# Side chains at the interface of a minibinder

The target was a DUF4019 domain-containing protein from Variovorax.

Target sequence: MKIRPIAACLLTLATYCTAASAQDVDPGALVKAAQATVQQIDEGRAAAVWDGMSAAVKQRVSRKDFTEATARSRQSLGTPGVRYWVTVSRQQAQGTSSIPAGMYSSVEFESLVGGTKTVRELVSFRLDEDNTWRASGYTVRSDAR

Starting minibinder: NDNDDSGVQFKVKKKGRFVYLTVTSEKGVKKYRYDVEKEERPPKNDDELFDFVYEKLLEIKNQ

Predicted structure:
């Protein structure tokens, strides 16, 4: 068994070059990276999130499309309150024309907007060919009806 | 190498005092439920809860 604390900490710095080490299991590091991502989106910096994304994902989603979709998904929600993680996952994806194949991690947060409306936010990461986890997506769901 | 075994697929879901782990490997899917409030040292915050989850995932992987 190997525990790689350095690799675990480096997931929170997904834009940094990391050693080609096992990123076996570290849900805490994934959550911290996802928190940094949603903070950038809260601050209106979705374009910066895209700039740090997986190159393979960038080929399928333009900077403009990402920033506009993110803005639309946030426009109707207001500012989320304190976020609580509800799901952390790591999955191998086979890929489609829209989603490159690879190893993906995701974190789902739940928060309240305006104190009453439940919002779910999913932040996704892809393990790139240089063994670096980079952001790969952001999706908002609300208990809207 | 042994780092490539990091391809183990998992899903961790938190719902109140319960933590649900699904671990997917070549041998199938295994599911676990933990009542964190019945642990000897219940986690008091999210950092401790992440530590609890991490420990359980490592234990499961090493089984």
């Amino acid at each position: 068994m190997k525990i790689r604390p350095i690799a675990a900490c480096l997931l929170t710095l997904a834009t940094y070059c990391t050693a080609a080490s096992a990123q076996d299991v570290d849900p805490g590091a994934l959550v911290k990276a996802a928190q940094a991502t949603v903070q950038q989106i809260d601050e209106g910096r979705a374009a910066a999130v895209w700039d740090g994304m997986s190159a393979a994902v960038k080929q399928r989603v333009s900077r403009k499309d990402f920033t506009e979709a993110t803005a639309r998904s946030r426009q109707s929600l207001g500012t989320p309150g304190v976020r609580y993680w509800v799901t952390v996952s790591r999955q191998q994806a086979q890929g489609t024309s829209s989603i490159p194949a690879g190893m993906y991690s995701s974190v789902e947060f739940e928060s309240l907007v305006g104190g009453t409306k439940t919002v779910r936010e999913l932040v996704s990461f892809r393990l790139d060919e240089d063994n670096t986890w980079r952001a790969s997506g952001y999706t908002v769901r609300s208990d809207a009806r | 190498n042994d780092n490539d075994d990091s391809g183990v697929q998992f899903k961790v879901k938190k719902k109140g005092r319960f933590v649900y782990l699904t671990v997917t490997s070549e041998k199938g899917v295994k599911k676990y439920r933990y009542d964190v409030e019945k642990e000897e040292r219940p986690p008091k915050n999210d950092d401790e809860l992440f530590d609890f989850v991490y420990e359980k995932l490592l234990e499961i992987k090493n089984q």

Every structure and every effect on binding here was computed by a prediction model, and none was measured.

## The helix and the loop before the first strand

We began with V53I in the binder's helix, where the valine rested against the target's P27. So how did the variant compare with the starting design, our first template? It was predicted to bind tighter, and it became the template. The isoleucine reached the target's W85, while binder F50 picked up P27. One extra carbon probably helped fill the nonpolar space between those two target residues.

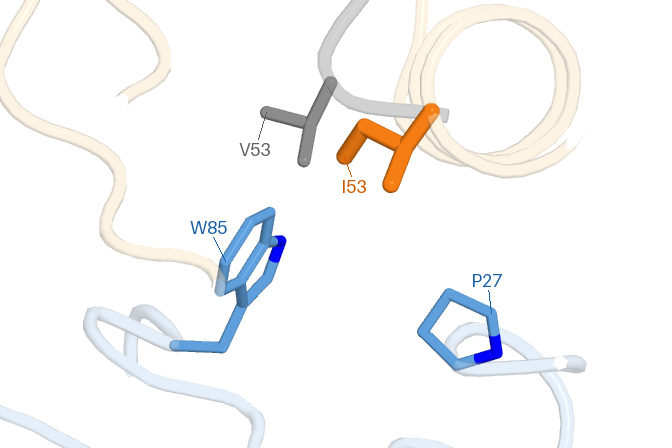
V53I is shown near target P27 and W85, with the old side chain gray, the new one orange and the target's residues blue. Throughout, dashed lines are the polar contacts of just the one model drawn; some don't hold up in repeat predictions, and the text doesn't count them.

Next came S6E, at a loop serine that only grazed the target's D24 and R90. This substitution was expected to leave the complex about as stable as before. The glutamate merely brushed target M103, and binder L49 lost contact with target W85. Neither side chain at position 6 seemed engaged enough to matter. Only improvements were carried forward, so the serine stayed.

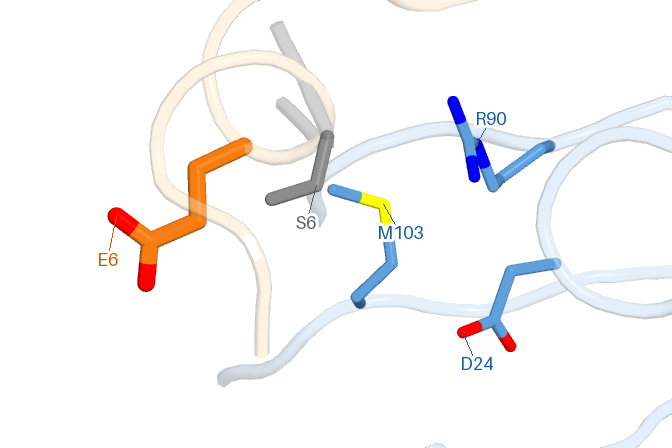
S6E is shown with target D24, R90 and M103.

## The first strand and the near end of the helix

K14V replaced a lysine that lay against target W85 and shared a backbone hydrogen bond with target V86. With valine, the modelled binder held the target less firmly. Both contacts survived, although a salt bridge between binder D47 and target K32 disappeared. The lysine's length or charge may have contributed something that backbone pairing could not supply.

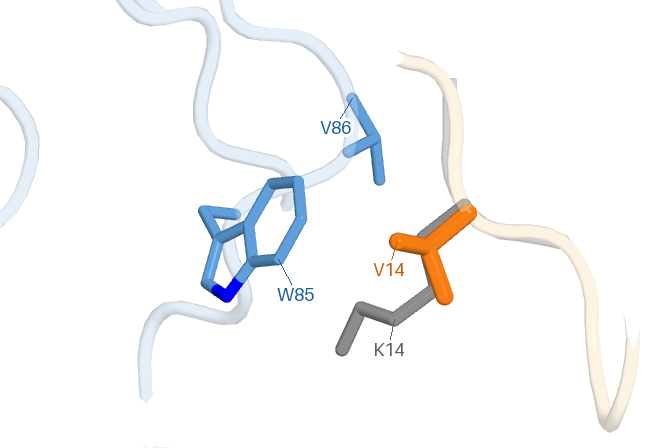
K14V is shown beside target W85 and V86.

K14E reversed the charge of that same lysine. For this substitution, the model expected binding to fall. The glutamate still touched target W85, but the backbone hydrogen bond to V86 was gone, suggesting that an acid here disturbed the pairing between the two proteins' strands.

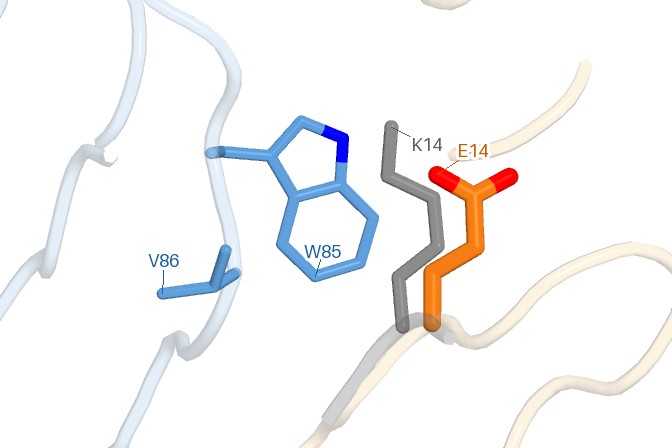
K14E is shown beside target W85 and V86.

The next trial combined V12I, K14L and D46I. In the template, V12 and K14 leaned on target W85 and paired with the backbones of V88 and V86, respectively, while binder D46 only skimmed W85. Together, the substitutions were predicted to make the binder bind far worse. I12 added contacts with target P27 and V88, L14 kept the lysine's contacts, and I46 settled against W85 as binder L49 came off it. Extra nonpolar contact was evidently no guarantee, though we could not assign the loss to one substitution.

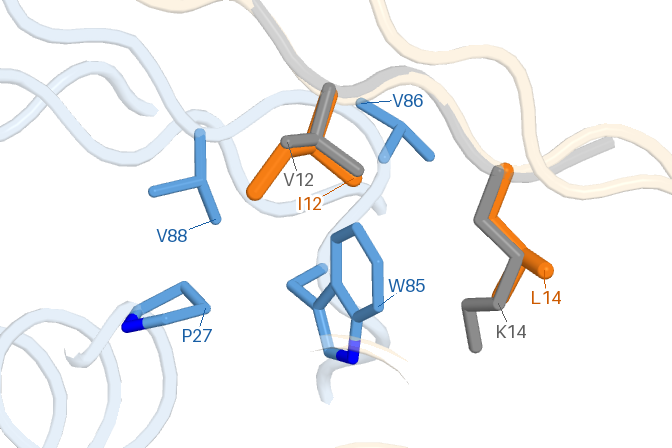
V12I and K14L are shown with target P27, W85, V86 and V88.

D47N removed the charge from the helix aspartate that formed the salt bridge with target K32. Set side by side, variant and template were predicted to bind about the same. The asparagine made no lasting contact, so the bridge appeared dispensable, and its loss was an unlikely explanation for the K14V result.

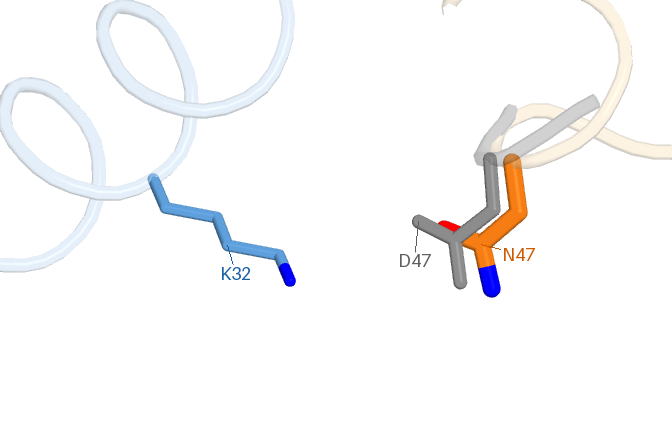
D47N is shown with target K32.

## The helix face over target P27 and W85

F50L changed a phenylalanine that sat against the target's P27, G28, V31 and W85. The substitution was expected to strengthen the complex, and it joined V53I in the template. Leucine touched the same residues, but the surroundings changed: binder K14 gained a hydrogen bond to the backbone of target W85, binder D46 also hydrogen-bonded to W85, and binder D47 lost its salt bridge. The smaller side chain may have let the binder settle into a better position for those hydrogen bonds.

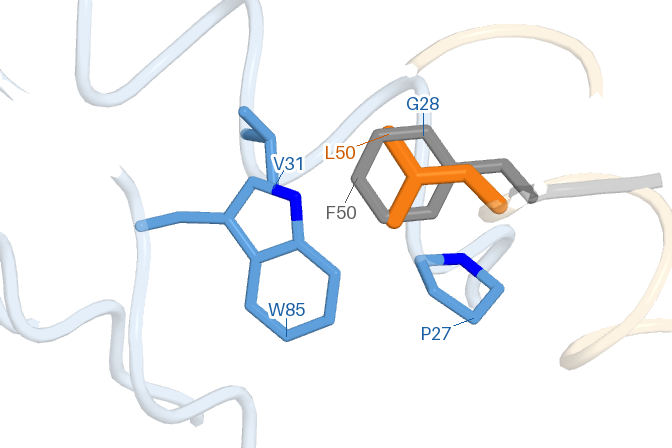
F50L is shown among target P27, G28, V31 and W85.

Y54G took away a tyrosine side chain that covered target D26 and P27. With glycine, the modelled binder held the target about as firmly. Only glancing contacts with target V25 and P27 remained, so the ring apparently contributed little despite lying at the interface.

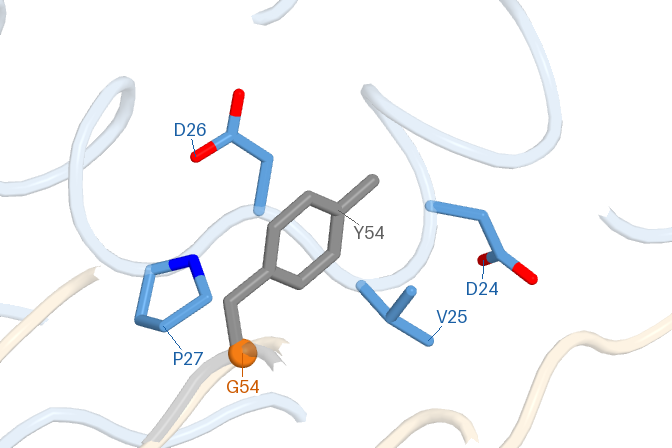
Y54G is shown with target D24, V25, D26 and P27.

I53H returned us to the isoleucine, which in this template touched both target P27 and W85. For histidine, the model expected binding to fall sharply. The new side chain found no stable contact, and the binder shifted on the target. Its F10 moved onto target P27, and its D46 exchanged the hydrogen bond to W85 for simple packing. A flat, polar ring probably fitted poorly in a space suited to aliphatic side chains.

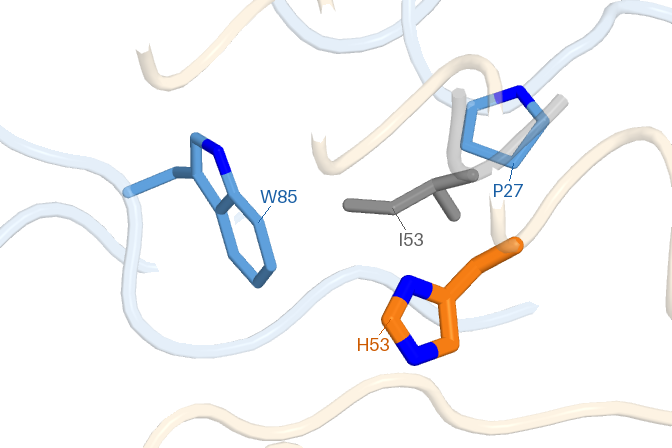
I53H is shown with target P27 and W85.

Then came D2S, D4T and L50F together. The two loop aspartates had no regular partners on the target, whereas L50 touched target P27, G28, V31 and W85. The prediction was that this set made the binder bind worse. The new loop residues remained unengaged and F50 kept the leucine's contacts, but binder K14 and D46 lost their hydrogen bonds to W85, and binder L49 lost its packing there. This mirrored F50L, making position 50 the likely cause, although the loop substitutions were not tested separately.

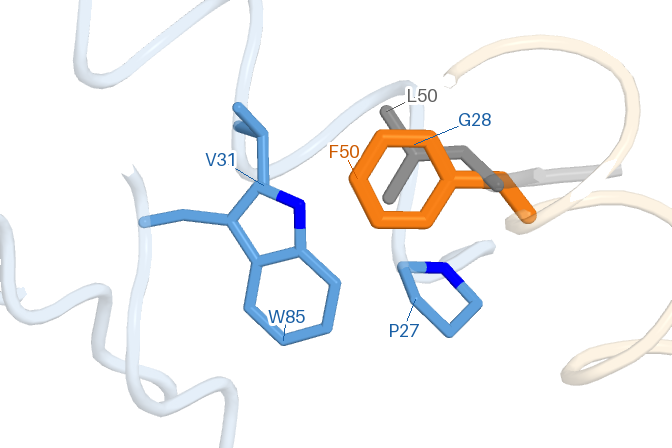
L50F is shown among target P27, G28, V31 and W85.

## Across the strand and the helix

V8D, K14W and Y54N were tried as a group. V8 made a backbone hydrogen bond to target R90, K14 engaged target W85 and V86, and Y54 lay on target D26 and P27. Against the template, this variant was predicted to bind more weakly. D8 and N54 preserved the earlier contacts, and W14 kept its packing and strand pairing. However, the hydrogen bonds to W85 from binder positions 14 and 46 vanished, a plausible cost that we could not pin on one substitution.

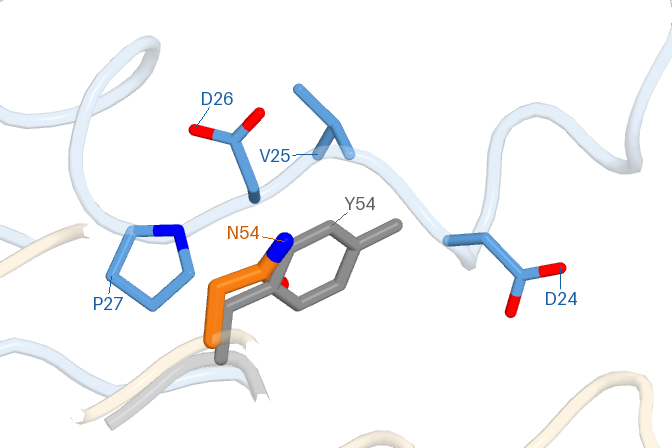
Y54N is shown with target D24, V25, D26 and P27.

Y54L put an aliphatic side chain in place of the ring on target D26 and P27. It was expected to leave the strength of the complex essentially unchanged. Leucine kept both contacts and added target V25. Taken with the glycine result, this suggested a tolerant position.

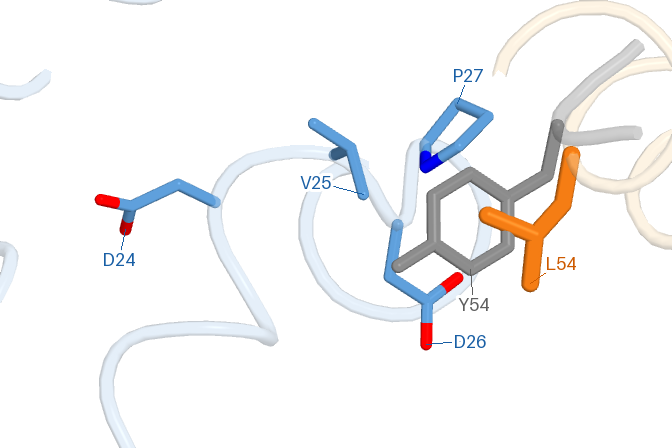
Y54L is shown with target D24, V25, D26 and P27.

F10I changed a strand residue that stretched across target V88, S89 and R90 and paired with the R90 backbone. With isoleucine, the binder was computed to hold on about as firmly. I10 kept the backbone bond but packed against target V25. Binder V12 gained target V88, while binder Q9 and K11 stopped packing against target Q92 and S89, respectively. The gains and losses may have balanced.

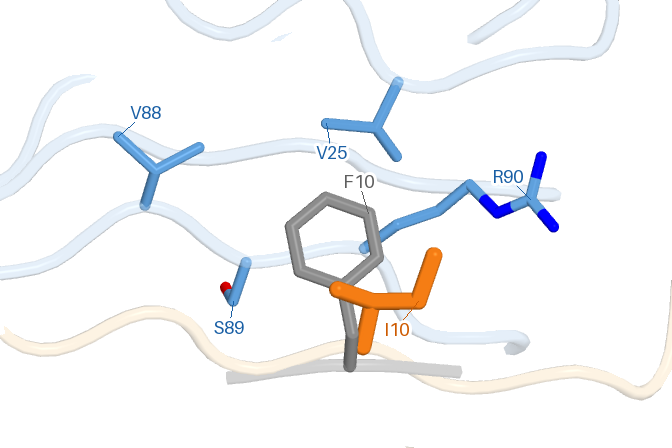
F10I is shown with target V25, V88, S89 and R90.

Another trial joined K14L, Y54H and L57W. The lysine bonded to target W85 and V86, the tyrosine touched D26 and P27, and the leucine rested on P27. For this combination, the model expected binding to drop. H54 kept the tyrosine's contacts and binder D5 gained a backbone hydrogen bond to target R90, but L14 lacked the hydrogen bond to W85, and W57 had no lasting contact. Either loss could have contributed.

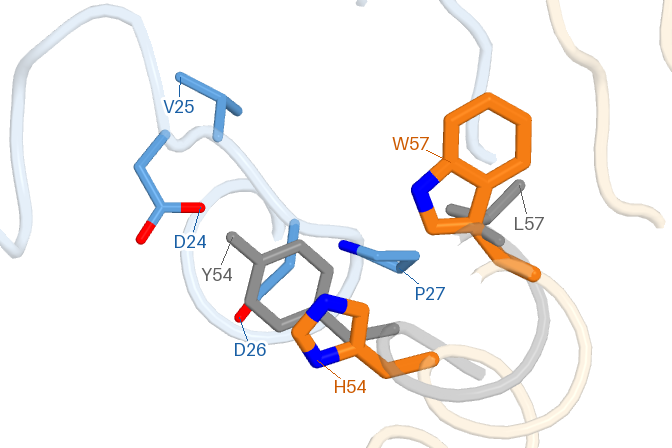
Y54H and L57W are shown with target D24, V25, D26 and P27.

D46L replaced the aspartate that hydrogen-bonded to target W85. This single substitution was predicted to make the binder bind far worse. Leucine lay against target Y84 and W85, but its side chain could not form a hydrogen bond, and binder K14 also lost its bond to the W85 backbone. A small polar residue seemed to suit this spot, which also fitted the earlier trial containing D46I.

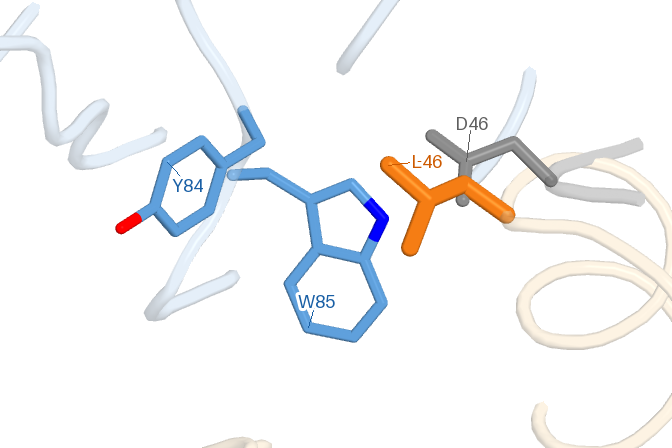
D46L is shown beside target Y84 and W85.

## The loops and the surroundings of target P27

G7E, F10Y and E26K came together. The binder's loop residues G7 and E26 had no persistent target contacts, while F10 lay along target V88, S89 and R90. Variant and template came out about level in predicted binding. Tyrosine kept the phenylalanine's contacts and added target V25, E7 brushed target M103, and K26 stayed free. The new charges were probably too peripheral to matter much.

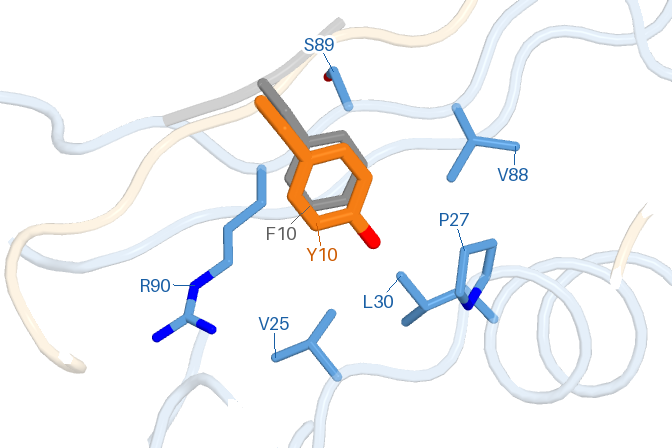
F10Y is shown with target V25, P27, L30, V88, S89 and R90.

L57S put a small polar residue in place of the helix leucine on target P27. It was expected to weaken the complex greatly. Serine made no sustained contact, and although binder F10 moved onto P27, that apparently did not compensate. Since tryptophan had also lost this contact, the position may have needed a nonpolar side chain of about leucine's size.

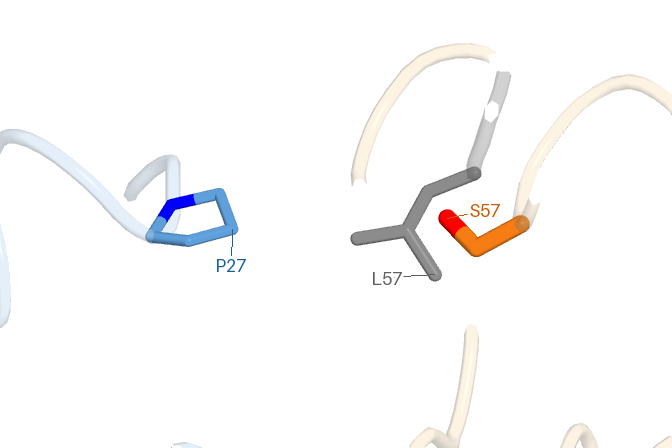
L57S is shown with target P27.

S6N revisited the loop serine, which now just grazed target M103. With asparagine, the modelled binder held the target about as firmly as before. N6 gained a backbone hydrogen bond to target R90, but in a presumably mobile loop, such a bond may have offered little over one to water.

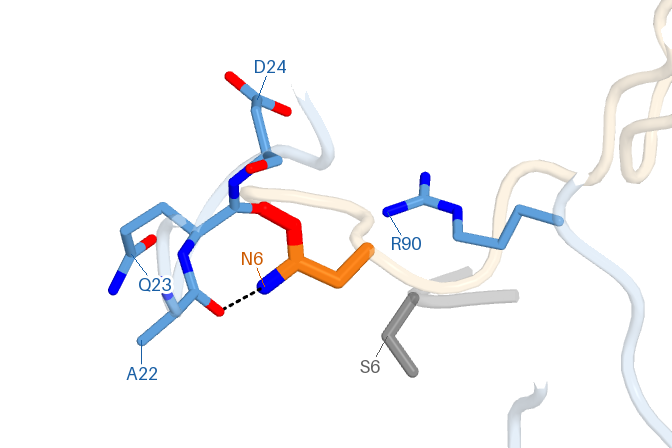
S6N is shown near target A22, Q23, D24 and R90, with the old binder laid onto the new pose.

D5L, V12I and Y54F were combined next. D5 had no regular target contact, V12 touched target W85 and paired with V88, and Y54 covered target D26 and P27. The set was predicted to make the binder bind better, and all three were kept. L5 made a backbone hydrogen bond to target R90, I12 added packing against P27 and V88, and F54 retained the tyrosine's contacts. Fuller packing at position 12 was a plausible reason, but V12I was never tested alone and had also appeared in a much poorer variant.

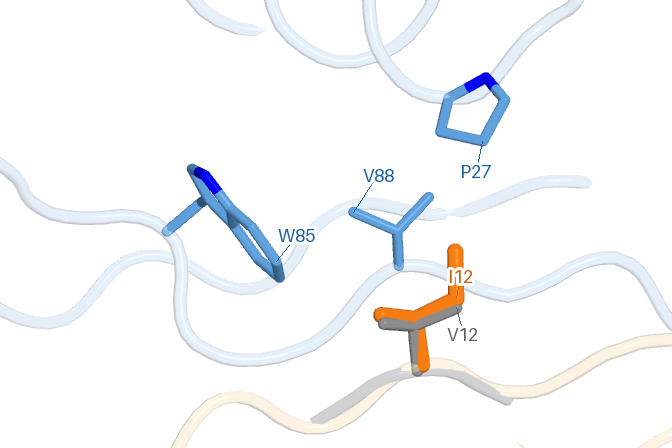
V12I is shown with target P27, W85 and V88.

## The interface as a whole

The variant from that last trial was the best overall. It carried D5L, V12I, F50L, V53I and Y54F, and it was predicted to bind far better than the start, with a confidently modelled interface.

Final sequence: NDNDLSGVQFKIKKKGRFVYLTVTSEKGVKKYRYDVEKEERPPKNDDELLDFIFEKLLEIKNQ

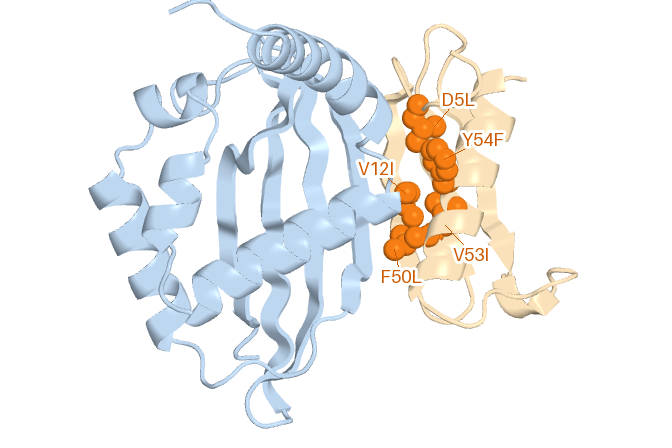
The final complex is shown with the target pale blue, the binder pale orange and the side chains that differ from the start as orange spheres.

So what did this target want? The predictions favored a binder strand paired with the target's own, with binder positions 8, 10, 12 and 14 making backbone hydrogen bonds along target R90, V88 and V86. Position 10 accepted several bulky, largely nonpolar side chains, and position 12 carried valine or isoleucine.

Over target P27 and W85, they favored medium-sized aliphatic residues on the binder's helix: leucine at 50, isoleucine at 53 and leucine at 57, although L57 was not among the steady contacts of the final model. Beside W85, they favored hydrogen-bonding partners, namely lysine at binder position 14 and aspartate at 46. Every variant that replaced either one was predicted to bind worse.

Binder positions 6, 47 and 54 tolerated the single substitutions tried. What the predictions argued against was a bulky ring at 50, a polar residue at 53 or 57, and exchanging the polar side chains around target W85 for more hydrophobic contact.